The starting design was a 126-residue nanobody modelled against a nitroreductase from Oscillospiraceae, with its CDR3 lying along a target strand.

Target sequence: MDVIGAMKARRSVRSYLPRKVEQEKLNAVLEAVRLTPSRHNDQNIRVIVVRDSALKQQIRQQAETQPMVEEADVLLVFCATDRTDFVMPCGQYGYVVDMSLATGFALLEAAEQGLDTCIICAFREDAVKDLLHVPASARVVSMVALGYGADNSPRKKKRIWKKSSAMTGFKGGNKNGSFR

Starting sequence: EVQLVESGGGVVQPGGSLRLSCAASGFTVDLFSMYWYRQAAGIERELIASILFDGEISYVDSVKGRFTISRDNSENTMYLQMNSLRAEDTGLYYCAKALYDWIGDGDWGGRTLLVWGQGTLVTVSS

This is the structural model for those sequences.
């Protein structure tokens, strides 16, 4: 499928079948992450791949996060390995931008591979770091549940964006009210 | 429950061959990085061969060209084919499985948390 097709196909899937993700498809998703642009081409990214059921269960429980963390065959954990205190001239943390791009590329390639995903940003970072031996200097920015979905919920309809337009109507009130 | 059981060790003359097996249960062998280590008497375990979750294979220089790591999903078993054996190859051979895998950059201490088998003894002597 083309890029827009992948964007349209991707949705947040929160219920998963026990079906295993084929290694070839996982490799494609991980390759998409490797190809992510990064500031200064630093590529200070580590993705931890968790398939072990007991470990996923511990992450779900101790990081106080959602059931799809343990239901999906694969949990991808996106870590910024360095420069987590660097603030760009625009005022934003650089690692957050880099990791968000990496997460996004993973979501799109997963859709191309016929896989379902859910990005997870609500979790206790300290618990994830303890369970996965992530050093204090690194950050866990996001996780992605990756697998074959059982969720048959309808896709959320995307908002239709407004476009710039000339101001309409005179806010100063009633054009007919004053003059006869 | 994850278990790893090595077999195939034995006594062999220099120049001979052995094939070690690591039978796995509780997981599928090609979904995780797996490793062979060996331990000579009085020495720390040495990583000698790896086959990663993505299929990449690596060997320590001392066994390159002589040893071949492989795995077979139908038997859920990892193998180490050892050819042209030398006296210095004598030791206890362990298979190991990674708890989780990763890709990317960073210099986090290179320790991999592993699940170990019990080991199988290889003796190379005249």
């Amino acid at each position: 499928m083309d890029v827009i097709g992948a964007m349209k196909a991707r949705r947040s899937v929160r219920s998963y079948l026990p079906r295993k993700v084929e290694q070839e498809k996982l490799n494609a998703v991980l390759e998409a992450v490797r190809l992510t642009p990064s500031r200064h081409n630093d590529q200070n990214i580590r993705v931890i791949v968790v398939r072990d059921s007991a470990l996923k269960q511990q992450i779900r429980q101790q990081a106080e996060t959602q059931p799809m963390v343990e239901e999906a065959d694969v949990l991808l954990v996106f870590c910024a390995t360095d420069r987590t205190d660097f603030v760009m001239p625009c005022g934003q943390y650089g690692y957050v931008v880099d990791m968000s791009l990496a997460t996004g590329f993973a979501l799109l390639e997963a859709a191309e591979q016929g896989l379902d995903t859910c990005i997870i940003c609500a979790f206790r970072e300290d618990a994830v770091k303890d369970l996965l031996h992530v050093p204090a200097s690194a950050r866990v920015v996001s996780m992605v549940a990756l697998g074959y979905g059982a969720d048959n919920s309808p896709r959320k309809k995307k908002r239709i964006w407004k476009k710039s337009s000339a101001m309409t109507g005179f806010k100063g009130g009633n054009k007919n009210g004053s003059f006869r | 429950e994850v278990q790893l059981v090595e077999s195939g060790g034995g006594v062999v003359q220099p120049g001979g061959s052995l094939r070690l097996s690591c039978a796995a249960s509780g997981f599928t062998v090609d979904l995780f990085s797996m490793y062979w280590y060996r331990q000579a008497a009085g020495i720390e375990r040495e990583l000698i061969a790896s086959i990663l979750f993505d299929g990449e294979i690596s060997y320590v220089d001392s066994v390159k060209g002589r040893f071949t790591i492989s795995r077979d999903n139908s038997e859920n078993t990892m193998y180490l084919q050892m050819n042209s054996l030398r006296a210095e190859d004598t030791g206890l051979y362990y298979c190991a499985k990674a708890l989780y895998d990763w890709i990317g950059d960073g210099d986090w201490g290179g320790r991999t948390l592993l699940v170990w088998g019990q080991g199988t003894l290889v003796t190379v002597s005249s």

Numbering is sequential along each chain, not by an antibody scheme. Binder D101, I103 and D105 formed backbone hydrogen bonds with target V49, V47 and I45, respectively, while binder Y100, W102 and W108 covered the neighbouring surface. Binder L31 and F32 in CDR1 rested on target R51, and F53 in CDR2 met a target helix. All structures and effects on binding were computational predictions, not measurements. Each trial was compared with the parent sequence, the best design up to that point.

Trial 1 combined L99D, Y100N, D105T and W108A. Binder L99 had grazed the target, D105 had paired with target I45, and Y100 and W108 had covered largely nonpolar patches around target L132 and V134. The set was notable because it greatly impaired predicted binding. No reliable pose emerged, possibly because so much aromatic surface was removed.

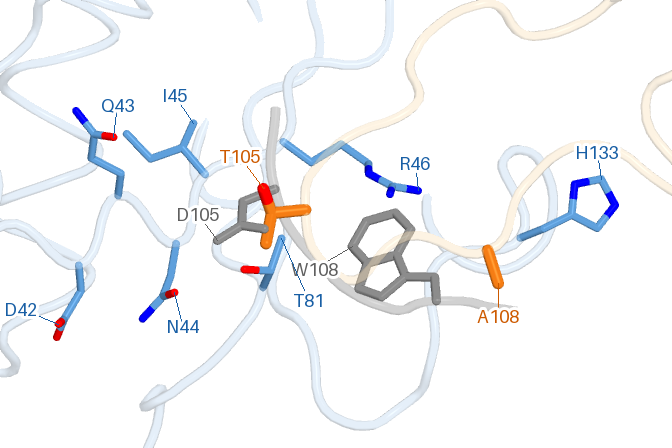
D105T and W108A overlaid on the parent pose near target I45, R46 and T81, with old side chains gray, new ones orange and target residues blue. Here and below, any dashes link polar atoms that lie close in one sampled model; the text goes by what most predictions agree on, which may be fewer bonds.

Trial 2 made D54N, where the aspartate had only brushed target Q23 and N27. With this substitution, the nanobody became a tighter predicted binder and the new parent sequence. The asparagine stayed equally peripheral, although binder F32 gained packing on target D52. The local contacts did not explain the gain.

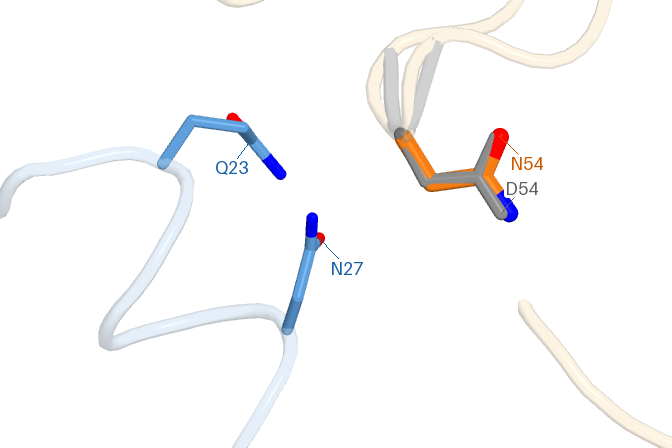
D54N beside target Q23 and N27.

Trial 3 combined F53M, D101S and W108Y. Binder F53 had rested on target L26, L30 and V49, D101 had paired with target V49, and W108 had reached from target R46 to P135. Versus the parent sequence, the variant was predicted to bind far worse. It could not be placed confidently, perhaps because two packing sites were disturbed together.

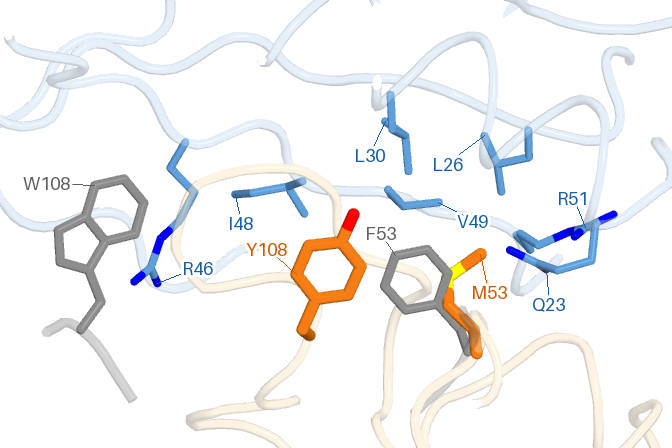
W108Y and F53M overlaid on the parent pose near target L26, L30 and R46.

Trial 4 made I103P, where the isoleucine had contacted target L30 and paired with the backbone of target V47. Against the parent sequence, this was predicted to leave a far poorer binder. No dependable pose was found. Proline lacks an amide hydrogen and probably interrupted the strand pairing.

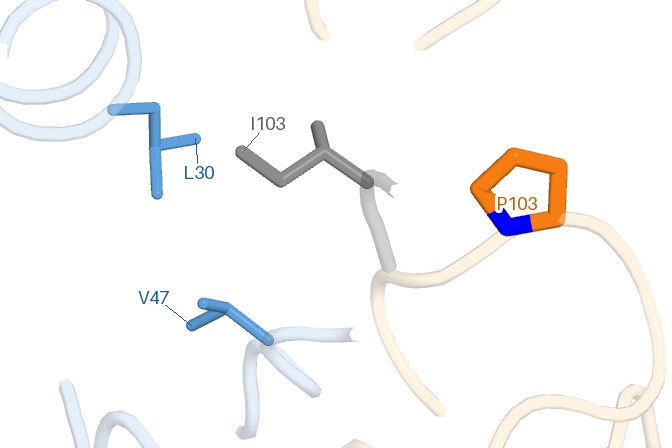
I103P overlaid on the parent pose near target L30 and V47.

Trial 5 combined W102V, D105W and D107N. Binder W102 had lain on target R46 and I48, D105 had engaged target Q43, I45 and R46, and D107 had grazed R46. The set merited attention because it improved predicted binding, and it was carried forward. Binder V102 retained target R46, W105 kept target Q43 and R46 but lost the I45 bond, and N107 had no steady partner. The thinner contacts offered no clear explanation.

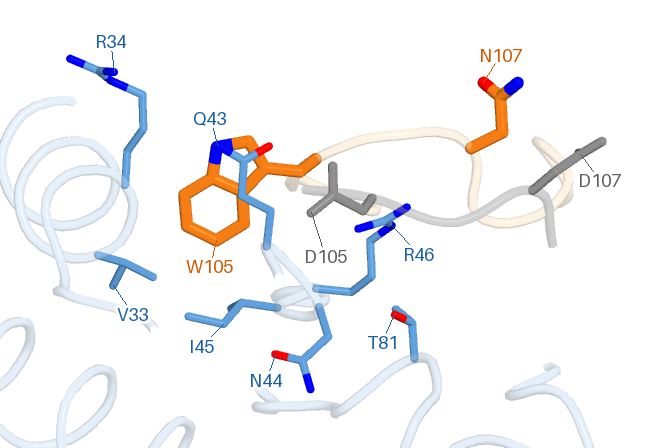
D105W and D107N near target Q43, I45 and R46.

Trial 6 made the reversion N54D, at a residue lightly touching target Q23 and N27. Once aspartate returned, modelled binding became neither appreciably tighter nor weaker, and the parent sequence was kept. The contacts stayed marginal, suggesting that any advantage of asparagine depended on the surrounding sequence.

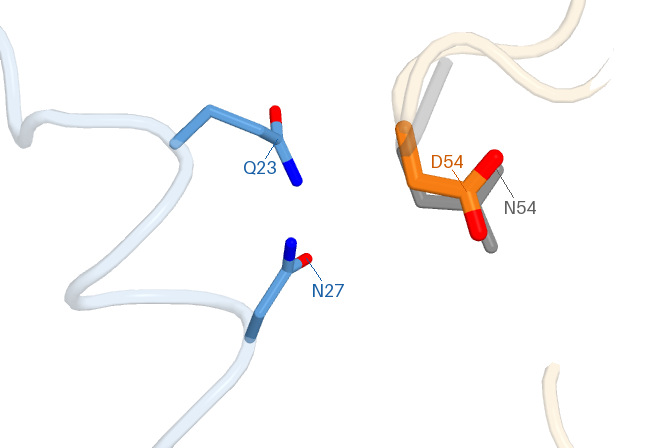
N54D beside target Q23 and N27.

Trial 7 combined Y100A, V102Y, W105D and T112G. Binder Y100 had packed against target I48, V50, L55 and L132 and hydrogen-bonded to L132 and H133. Binder V102 had touched target R46, W105 had met target Q43 and R46, and T112 had no steady partner. Versus the parent sequence, the variant was predicted to bind better, and replaced it. Binder Y102 now covered target I48 and bonded to the L132 backbone, while binder A100, D105 and G112 made only glancing contact. Binder L113 also gained packing on target L132. The new tyrosine plausibly took over part of the old one's role, although its contribution was not isolated.

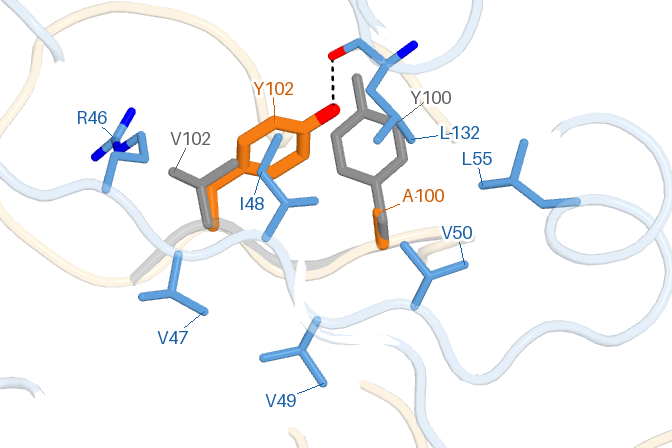
Y100A and V102Y near target I48, V50, L55 and L132.

Trial 8 combined N54D, I103P, G106P and W108F. Binder N54 had been peripheral, the I103 and G106 backbones had bonded to target V47 and R46, respectively, and W108 had covered the patch around target V134. Against the parent sequence, these changes were predicted to leave a poorer binder. Binder P103 touched target L30 and V49, P106 disengaged, and F108 lost target V134. Lost backbone bonds probably outweighed a new salt bridge between binder D105 and target R46.

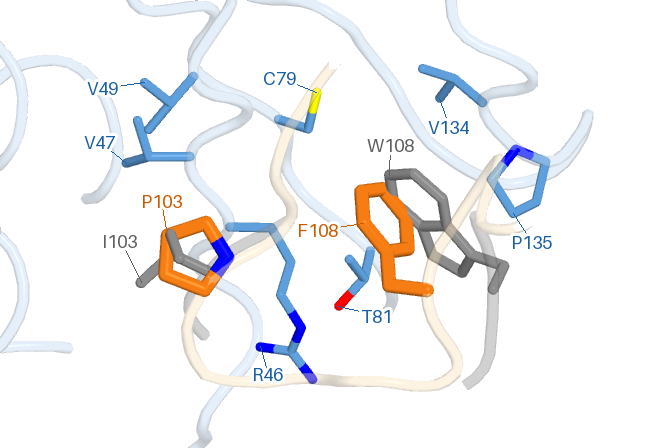
W108F and I103P near target R46, V47, V49 and V134.

Trial 9 combined N54T, D101E, Y102R and I103L. Binder N54 had skimmed target Q23 and N27, D101 and I103 had paired with the target strand, and Y102 had engaged target I48 and L132. The combination was of interest because it severely impaired predicted binding. Strand pairing survived, and binder R102 bonded to the backbone of target L132 and H133 but left I48. Losing aromatic cover on that nonpolar residue may have contributed.

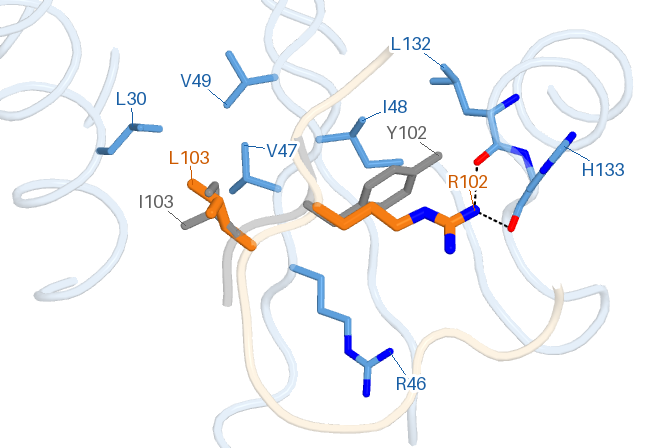
Y102R and I103L near target L30, I48, L132 and H133.

Trial 10 combined F32L, D101T, Y102D and N107H. Binder F32 had rested on target R51 and D52, D101 had paired with target V49, Y102 had covered target I48, and N107 had grazed target R46. With these in place, the nanobody became a much weaker predicted binder. Its pose was uncertain, but a carboxylate would plausibly suit the surface around I48 poorly.

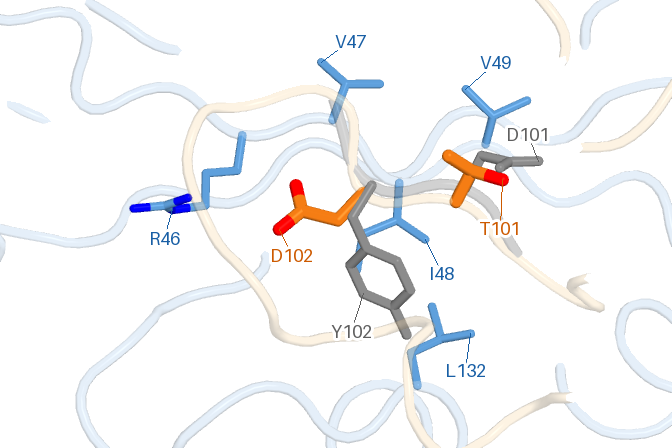
Y102D and D101T overlaid on the parent pose near target I48, V49 and L132.

Trial 11 combined L31D, G106E and W108L. Binder L31 had lain against target K20 and R51, while G106 and W108 had bonded to target R46, the tryptophan also packing broadly. Versus the parent sequence, the variant was expected to bind worse. Binder D31 formed salt bridges with target K20 and R51, but E106 disengaged and L108 lost target I48, C79 and A138. Added charge pairing apparently could not offset the CDR3 losses.

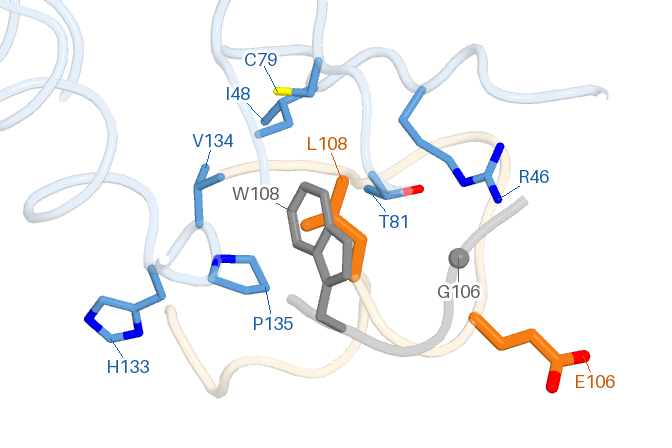
W108L and G106E near target R46, I48, C79 and V134.

Trial 12 made I103T, where the isoleucine had paired with the backbone of target V47. Against the parent sequence, this was predicted to leave a poorer binder. Threonine kept that pairing and added hydrogen bonds to target R46 and V47, while binder F53 lost packing on target Q23. A polar side chain may have been costly to bury near target L30, despite the extra bonds.

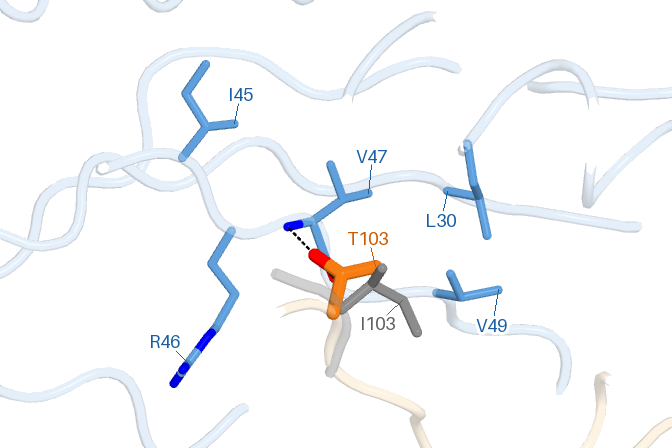
I103T near target L30, R46 and V47.

Trial 13 combined Y102R, D105F, G109P and L113K. Binder Y102 had engaged target I48 and L132, L113 had rested on target L132 and H133, and D105 and G109 had made only faint contact. The set deserved a look because it sharply impaired predicted binding. Binder F105 and P109 gained packing, but R102 lost target I48 and K113 lost target L132. Placing charges on this nonpolar surface was a likely cause.

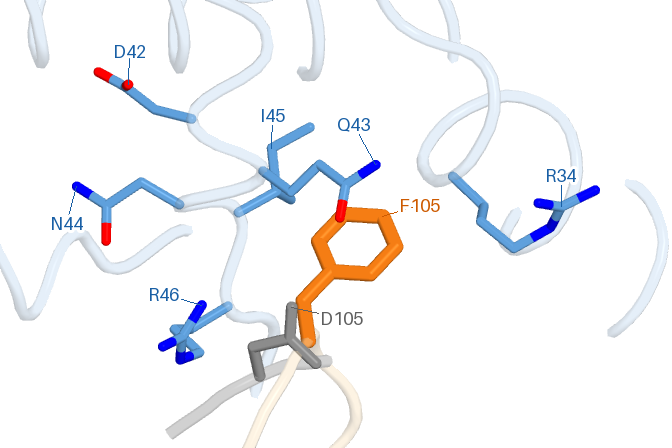
D105F near target R34, Q43 and I45.

Trial 14 made N54D in the current parent sequence, where the asparagine still brushed target Q23 and N27. Once it was introduced, computed binding remained about the same, and asparagine was retained. Aspartate made the same faint contacts, consistent with a position at the rim of the interface.

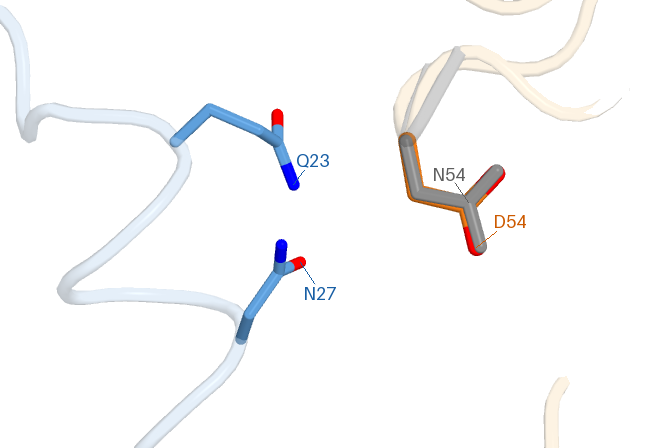
N54D beside target Q23 and N27.

Trial 15 combined L31D, I103F and W108F. Binder L31 had contacted target K20 and R51, I103 had paired with target V47, and W108 had spanned the patch from target R46 to A138. Versus the parent sequence, the variant was predicted to bind worse. Binder D31 formed a salt bridge with target K20 and F103 reached target L30, but F108 lost target V134, A138 and the R46 bond. The smaller ring may have filled the site less well.

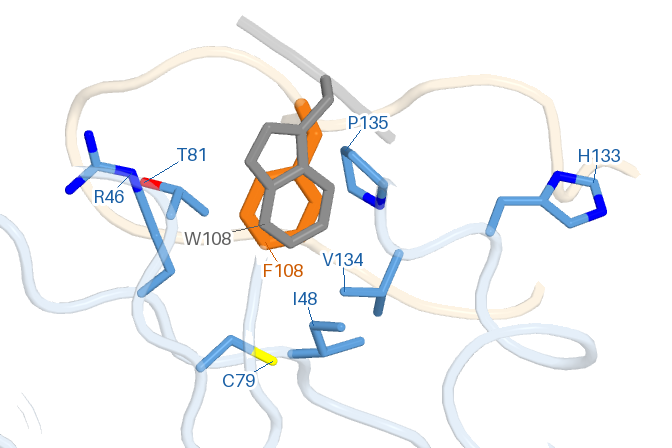
W108F near target R46, C79, V134 and P135.

Trial 16 made T28D, at a CDR1 residue with no stable target contact. Against the parent sequence, this was predicted to leave binding essentially unchanged, and it was not kept. The aspartate formed a salt bridge with target K20, which perhaps only repaid the cost of displacing water.

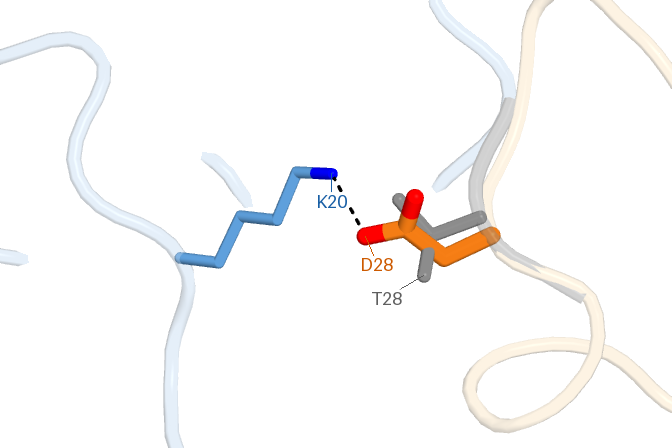
T28D beside target K20.

Trial 17 combined F53W, D101L, Y102E and I103L. Binder F53 had sat on target Q23, L26 and L30, D101 and I103 had paired with the target strand, and Y102 had covered target I48. The set was instructive because it greatly impaired predicted binding. No trustworthy pose resulted, so crowding at the helix and charge near I48 remained only possible explanations.

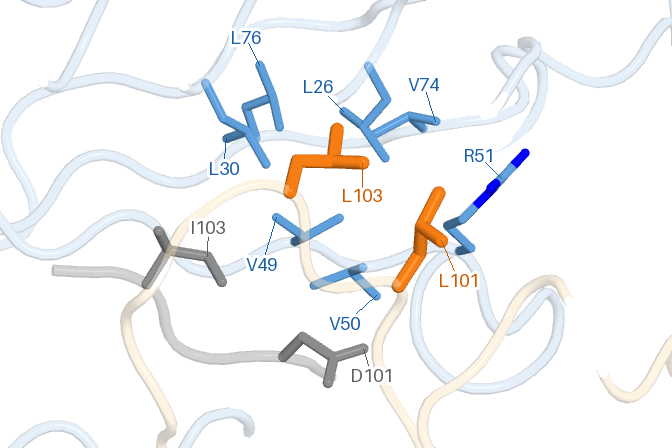
I103L and D101L overlaid on the parent pose near target L26, L30 and V49.

The best design overall came from trial 7. It differed from the start by D54N, Y100A, W102Y, D107N and T112G, had a confidently modelled interface, and was predicted to bind far better.

Final sequence: EVQLVESGGGVVQPGGSLRLSCAASGFTVDLFSMYWYRQAAGIERELIASILFNGEISYVDSVKGRFTISRDNSENTMYLQMNSLRAEDTGLYYCAKALADYIGDGNWGGRGLLVWGQGTLVTVSS

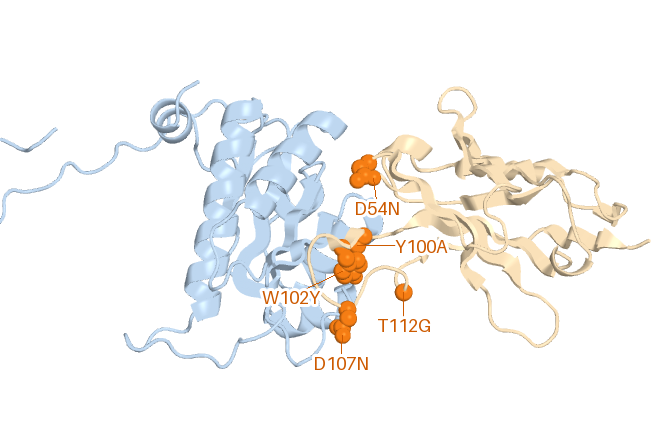
The final complex, with the target pale blue, the binder pale orange and side chains that differ from the start as orange spheres.

Overall, the predictions favored a CDR3 whose backbone paired with target V49 and V47 through binder positions 101 and 103, and bonded to target R46 through G104, G106 and W108. The preferred binder side chains were aspartate at 101, tyrosine at 102, nonpolar isoleucine at 103 and the broad ring of tryptophan at 108. Hydrophobic L31, F32, F53 and L113 supplied the binder's flanking contacts, and a small residue sufficed at 100 alongside Y102. Of these preferences, only that at 103 rested on single substitutions.

The predictions disfavored proline or threonine at 103, and every combination that put a charge at 102, shrank W108, or replaced F53, D101 or G106. Extra salt bridges and hydrogen bonds did not by themselves signal stronger predicted binding, which was best served by keeping the backbone paired and the target's nonpolar surface around I48, L132 and V134 covered.